Scientist: The target is a lipocalin family protein from Capnocytophaga sputigena: NNQTNNQTNNQTNNQTNNNNNNNLVGSWIIESETENGIAKVLNECEKKNTYTFTTDNKYSLVSYDKNPANNQCKENLEEGTYTITGKQIVLTEKGDRIGEADEATFSIANNKLTLTFEDFNESSSATETTIYIYKRK

The starting nanobody, numbered sequentially, is: QVQLQESGGGLVQPGGSLRLSCIASGRTSSIHKMGWFRQVPGKERTFVSGINWRSGSTYYVNSVKGRFTISRDRAKNTVYLQMNSLKPEDTAVYYCAAKDLAGAPIYWGQGTQVTVSS

Here is the predicted structure of the unmutated complex.
């Protein structure tokens, strides 16, 4: 749907950087995943993984697992809510969850969404970084 | 897809201890979180404890804090729940759970029974 907003001052209450919240809304299909700088090979099912973010602060993630027995893709659905603070996004899964909500740094440029997750590894005393890049659908 | 297999449940007297183990197999490189839930017949499964797989950060429901300790061994793809000072209220089927950020649903084990009674 076209947004017919009659505001001549689209920046009256928001700086250009705050448009990231509005730019997040929509659907995003995975393009790549890296772990600690090393690209992961996505199989044919995983390449269809899709985030959708809506204006009511809800998200869905439709993901696909490859069944090794018959090579068919099994669809999975995750739903929840999201909140944004600066460049941080917090994803809170509805229903069954394990531990705390997921937190990532996000950015949007050139119709690509980048989600960066950082996890501290106590055994190595190092931060491990996973970067997902999604393309707008 | 991730397969989870629990072990370590059993019958124990109040005040006793048990150690649950859960071995993950299959596509384990994508695991983000693992944890334990428990279920009493006729009630829904409830969260007990979780661990961020890479950072090792741990989380507990208030009723088990100080008594239960979750840990993981990434080399063995195994999460543990050390349960000390067990109470009759801890009696339940304990389920191992895993979650990844690539959007798989929560993967569940088959459950292991823990019974605390004299």
């Amino acid at each position: 749907n076209n947004q017919t907003n009659n505001q001549t001052n689209n920046q009256t209450n928001n700086q250009t950087n705050n448009n990231n919240n509005n730019n997040l809304v929509g659907s995003w299909i995975i393009e790549s995943e890296t772990e600690n700088g090393i690209a992961k090979v996505l199989n044919e099912c995983e390449k269809k993984n899709t985030y959708t973010f809506t204006t009511d602060n809800k998200y869905s993630l439709v993901s696909y697992d490859k069944n090794p027995a018959n090579n068919q893709c099994k669809e999975n659905l995750e739903e929840g809510t999201y909140t944004i603070t600066g460049k941080q996004i917090v994803l809170t899964e509805k229903g069954d969850r394990i531990g705390e909500a997921d937190e990532a740094t996000f950015s949007i440029a050139n119709n690509k969404l980048t989600l960066t997750f950082e996890d501290f590894n106590e055994s190595s005393s190092a931060t491990e970084t996973t970067i997902y890049i999604y393309k707008r659908k | 897809q991730v397969q989870l297999q629990e072990s370590g449940g059993g019958l124990v007297q109040p005040g006793g201890s048990l150690r649950l183990s859960c071995i993950a197999s299959g596509r384990t490189s994508s695991i983000h979180k693992m944890g334990w839930f428990r279920q009493v017949p006729g009630k829904e499964r409830t969260f007990v404890s979780g661990i961020n797989w890479r950072s090792g950060s741990t989380y507990y429901v208030n009723s088990v804090k100080g008594r239960f300790t979750i840990s993981r061994d990434r080399a063995k793809n195994t999460v543990y729940l050390q349960m000390n000072s067990l109470k009759p209220e801890d009696t339940a089927v304990y389920y191992c759970a895993a979650k990844d950020l690539a959007g798989a649903p929560i993967y569940w084990g088959q459950g292991t029974q823990v019974t605390v009674s004299s």

Colleague: All structures and binding effects here are computed, not measured, and reflect how a prediction model judges each interface.

Scientist: What does A102→N + G103→V + I106→T do in CDR3?

Colleague: The starting design has no reliable placement, so its contacts are unknown. The modelled interface improves greatly, making this mutant the reference. N102 packs against target Y132 and hydrogen-bonds through its backbone to target N49. V103 grazes target L61, S63, D65 and E78, while T106 brushes target E93 and D96. No single swap can take the credit.

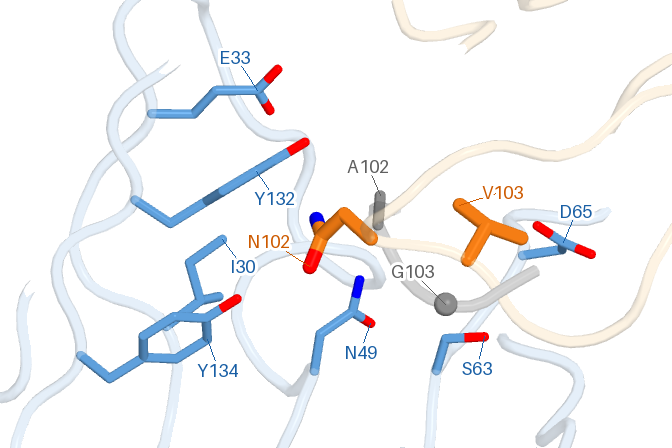
A102→N and G103→V near target N49, S63, D65 and Y132, with old side chains gray, new ones orange and target residues blue. Only one of the repeated predictions is pictured each time, with dashes for its possible hydrogen bonds; only those that persist from model to model count as bonds in the text.

Scientist: And A104→M, also in CDR3?

Colleague: Alanine rests against target L61, L77 and E78, its backbone hydrogen-bonded to S63. Predicted affinity falls. Methionine keeps that bond but packs only on E78, suggesting it is too bulky. Elsewhere, binder K99 gains a salt bridge to target E93, and binder R74 loses one to target E128.

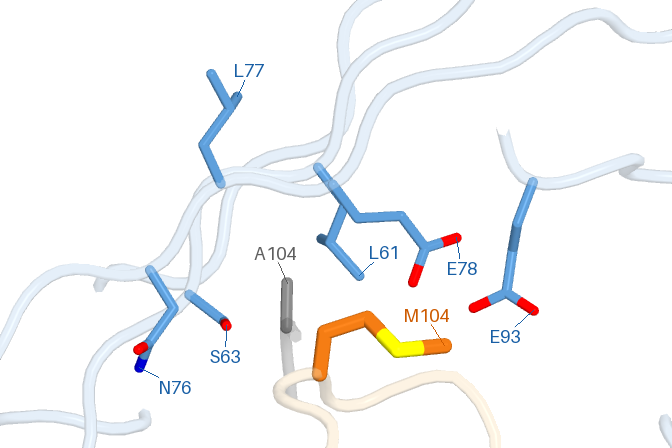
A104→M with target L61, S63, L77 and E78.

Scientist: What about S29→Q in CDR1?

Colleague: Serine only skims target E35 and K40. Computed binding is essentially unchanged, so serine stays. Glutamine skims the same residues, probably too peripheral to matter.

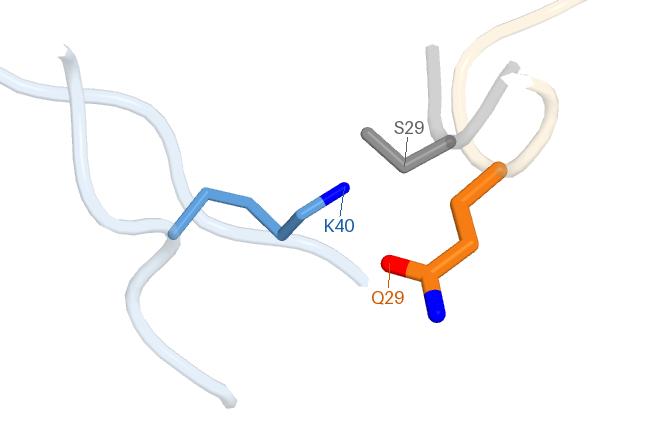
S29→Q beside target K40.

Scientist: How does K99→I fare?

Colleague: This CDR3 lysine forms a salt bridge with target E78. The predicted effect is strongly negative, and no dependable binding mode remains. Isoleucine cannot pair with a carboxylate, which likely matters on this acidic patch.

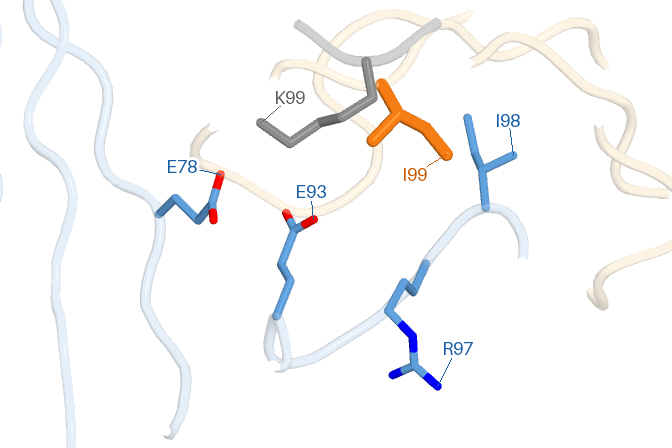
K99→I near target E78 and E93, overlaid on the reference pose.

Scientist: And L101→V in the same loop?

Colleague: Leucine lies against target F117 and Y132. Predicted affinity falls steeply, leaving the placement uncertain. Valine is hydrophobic too, but is shorter and may not reach those rings.

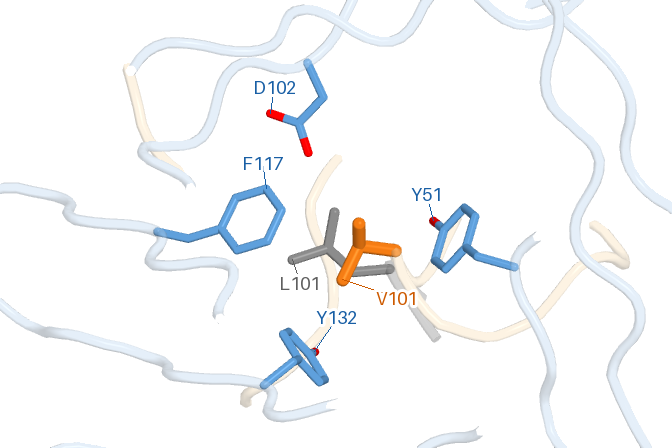
L101→V with target Y51, F117 and Y132.

Scientist: What happens with A97→R, at the base of CDR3?

Colleague: Alanine packs against target I98. The modelled interface deteriorates severely, with no convincing arrangement left. A long, charged side chain probably crowds this small hydrophobic contact.

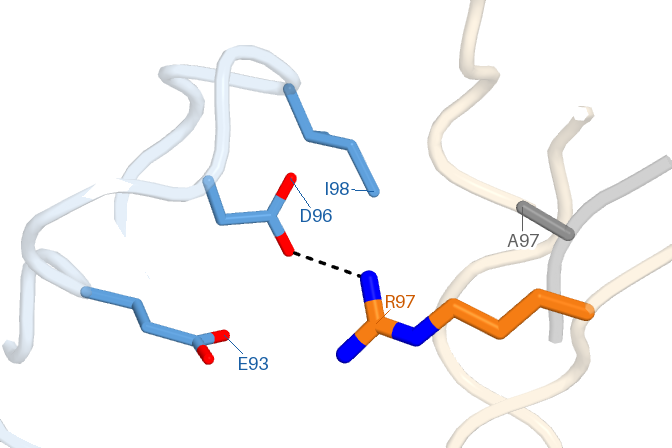
A97→R near target E93, D96 and I98.

Scientist: Suppose N102→A restores the original residue?

Colleague: Asparagine has its backbone bond to target N49 and packing on Y132. The predicted effect is about neutral, and the reference keeps N102. Alanine loses the bond but still touches Y132, while binder L101 adds packing on target T130 and a backbone bond to Y132. Asparagine therefore seems unnecessary for the first mutant's gain.

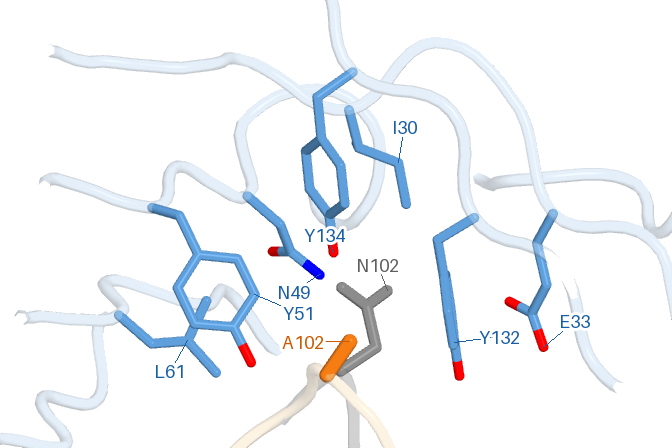
N102→A with target N49, Y132 and Y134.

Scientist: What of M34→P + R54→K + T106→D?

Colleague: M34 in CDR1 grazes target I98, and T106 brushes target E93 and D96. R54 in CDR2 salt-bridges target E35, packs on E128, and hydrogen-bonds to T130 and, through its backbone, N121. Computed binding goes down sharply, and the model cannot settle on a placement. Proline might distort the backbone, lysine offers fewer hydrogen bonds, and aspartate could repel nearby acids, but these effects cannot be separated.

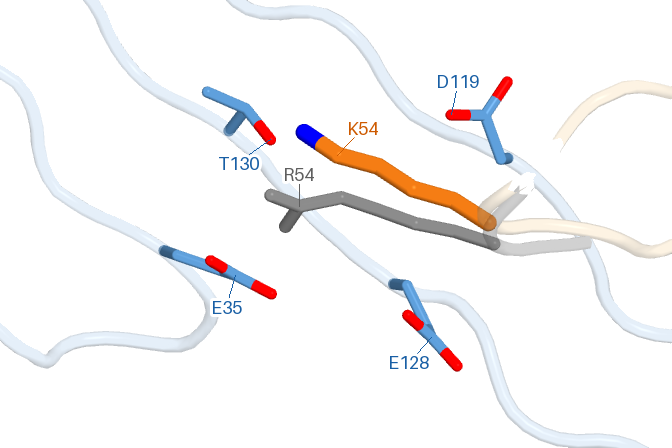
R54→K near target E35, D119, E128 and T130, overlaid on the reference pose.

Scientist: How about A104→V?

Colleague: Alanine has its packing on target L61, L77 and E78 and its backbone bond to S63. The predicted effect is negative. Valine touches N76 and L77 but loses the bond. Like methionine, it gives up L61, so the site appears to suit a small residue.

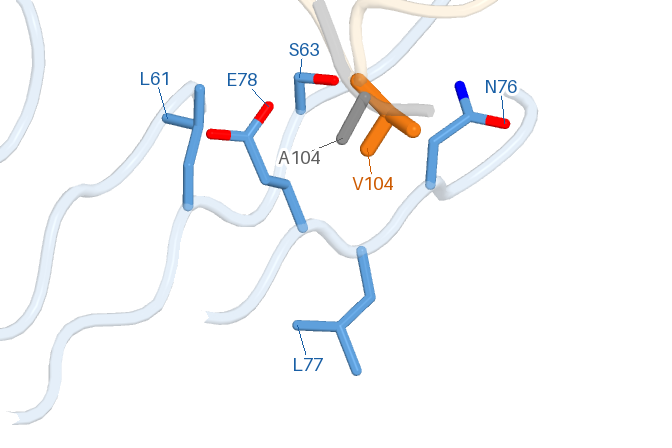
A104→V with target L61, S63, N76 and L77.

Scientist: And G50→A in CDR2?

Colleague: Glycine makes only glancing contact with target I98. Predicted affinity falls a long way, and the docking becomes unreliable. The added methyl might intrude on the space for I98, though so faint a contact does not establish that.

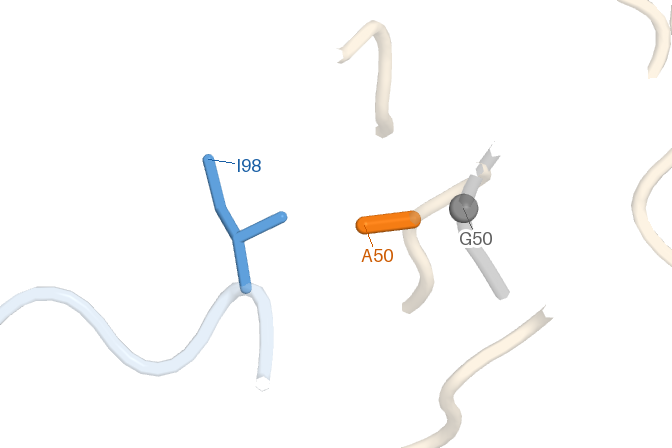
G50→A beside target I98.

Scientist: What comes of R54→Y + K99→R + A104→W?

Colleague: R54 engages target E35, N121, E128 and T130, K99 pairs with target E78, and A104 nestles by target L61 and S63. The modelled interface deteriorates drastically, leaving no trustworthy arrangement. Lost charge at 54 and bulk at 104 are plausible causes. Arginine at 99 cannot be judged separately.

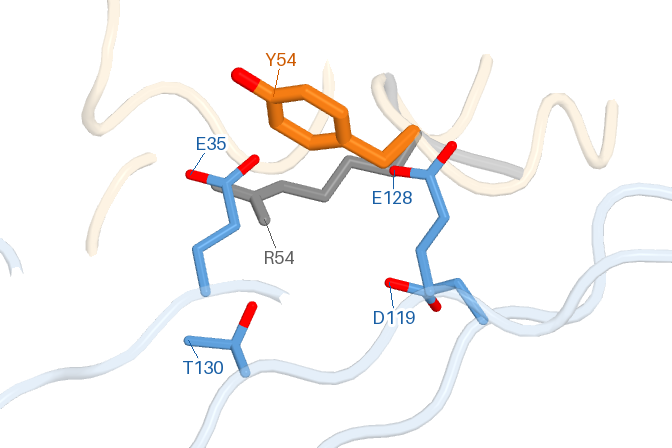
R54→Y near target E35, D119, E128 and T130, overlaid on the reference pose.

Scientist: What does S57→Y do in CDR2?

Colleague: Serine has no consistent contact with the target. Computed binding goes up, and this mutant becomes the reference. Tyrosine has no lasting contact either, but binder R27 now packs on target E46, and binder N102 hydrogen-bonds to target Y134. The benefit seems indirect.

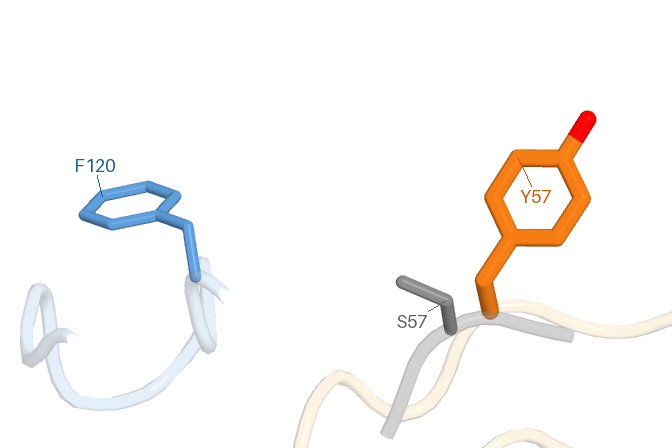
S57→Y near target F120.

Scientist: And K33→V in CDR1?

Colleague: Lysine salt-bridges target D102, hydrogen-bonds to the backbones of target I98 and E100, and packs on I98. The predicted effect is heavily negative, with no credible placement. Valine lacks both the reach and the charged tip that probably secure this target loop.

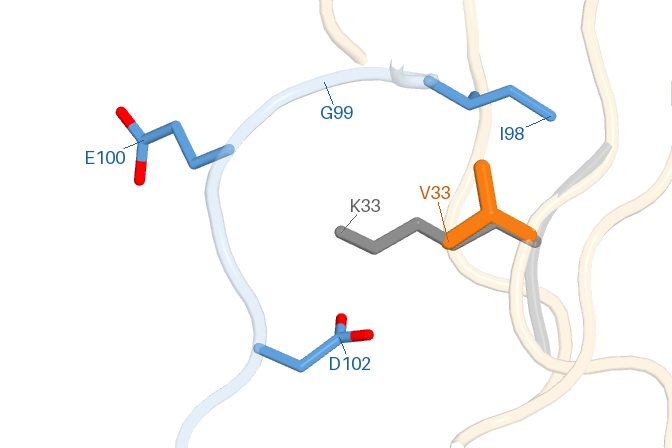
K33→V near target I98, E100 and D102, overlaid on the reference pose.

Scientist: How does D100→F in CDR3 turn out?

Colleague: Aspartate makes no persistent target contact. Predicted affinity rises substantially, so this is the new reference. Phenylalanine also stays clear, but binder R27 trades packing on target E46 for a salt bridge to D65. Binder S30 hydrogen-bonds to target E35, and binder R54 to the backbone of target F117. Removing a negative charge may help against this acidic target, or the loop may be better shaped.

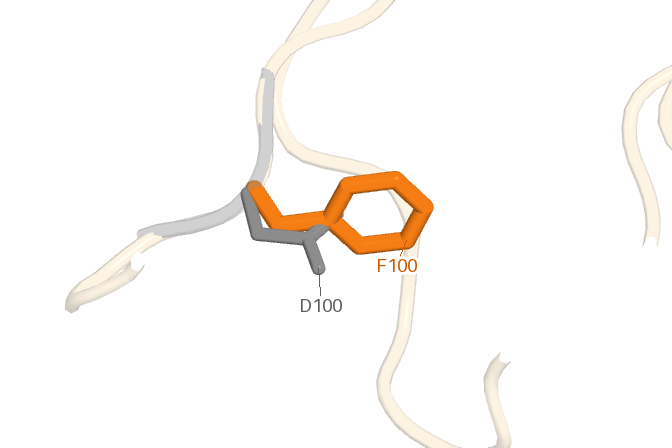
D100→F, with no target residue close enough to draw.

Scientist: What about S29→K + G50→A + N102→F?

Colleague: S29 skims target E33 and E35, G50 grazes target I98, and N102 engages target N49, Y132 and Y134. Computed binding goes down markedly. K29 finds no stable partner, A50 still grazes I98, and F102 packs on target L91, A104 and Y132 without asparagine's hydrogen bonds. Binder R54 and R74 gain polar contacts, but binder R45 loses its salt bridge to target D96, and binder H32 its packing on target D102. G50→A is a suspect, given its earlier result alone.

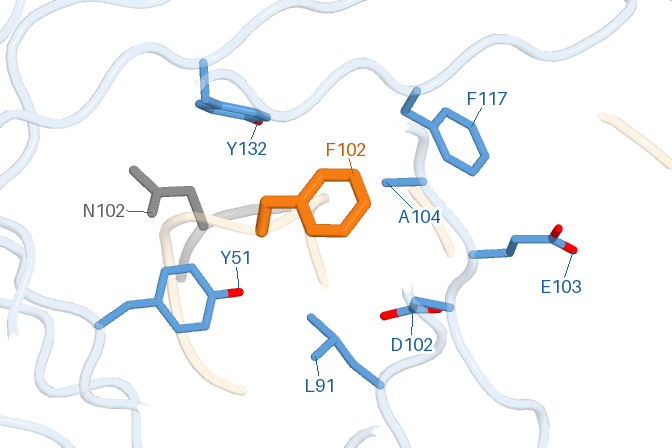
N102→F with target L91, A104 and Y132.

Scientist: And A97→Y + N102→V + P105→Y?

Colleague: A97 rests on target I98, N102 engages target N49, Y132 and Y134, and P105 touches target N76. The modelled interface deteriorates greatly. Y97 still meets I98, V102 packs on target Y51, F117 and Y132, and Y105 on target S63, D65 and N76. But the nanobody shifts: its R27 loses target D65, and its K33 loses bonds to target D102 and I98. Binder Y59 gains a hydrogen bond to target E100. Added bulk may displace the anchors, though no swap is isolated.

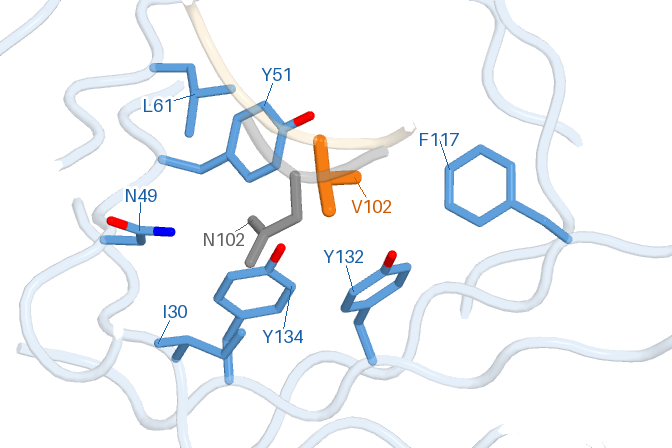
N102→V with target Y51, F117 and Y132.

Scientist: Which design is best overall?

Colleague: The one carrying S57→Y + D100→F + A102→N + G103→V + I106→T. Its modelled interface is confident and greatly improved over the start: QVQLQESGGGLVQPGGSLRLSCIASGRTSSIHKMGWFRQVPGKERTFVSGINWRSGYTYYVNSVKGRFTISRDRAKNTVYLQMNSLKPEDTAVYYCAAKFLNVAPTYWGQGTQVTVSS

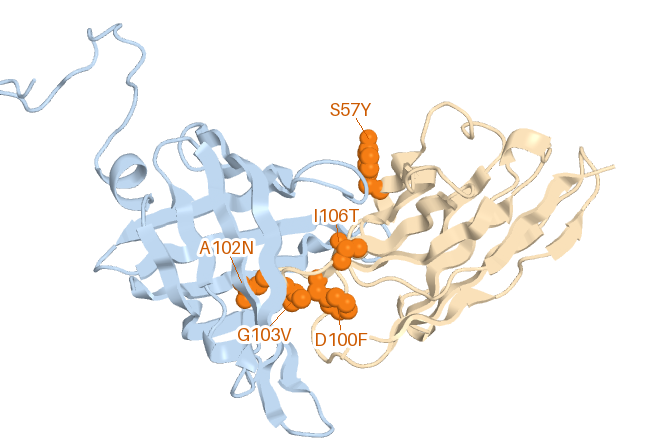
The final complex, target pale blue and binder pale orange, with changed side chains as orange spheres.

Scientist: So what does this target want from a binder?

Colleague: The predictions favor positive side chains facing its acids, especially binder K33 at target D102 and K99 at target E78. Binder R27, R45, R54 and R74 add salt bridges, though none is swapped alone. They also favor a close hydrophobic fit: leucine at 101 against target F117 and Y132, alanine at 104 by target L61, and small residues at 50 and 97 beside target I98, which binder F37 and F47 also contact.

Binder positions 29 and 102 tolerate glutamine and alanine, respectively. Aromatics at 57 and 100 raise predicted affinity without steady contacts of their own. The predictions argue against neutralizing K33 or K99, shortening L101, or enlarging 50, 97 or 104.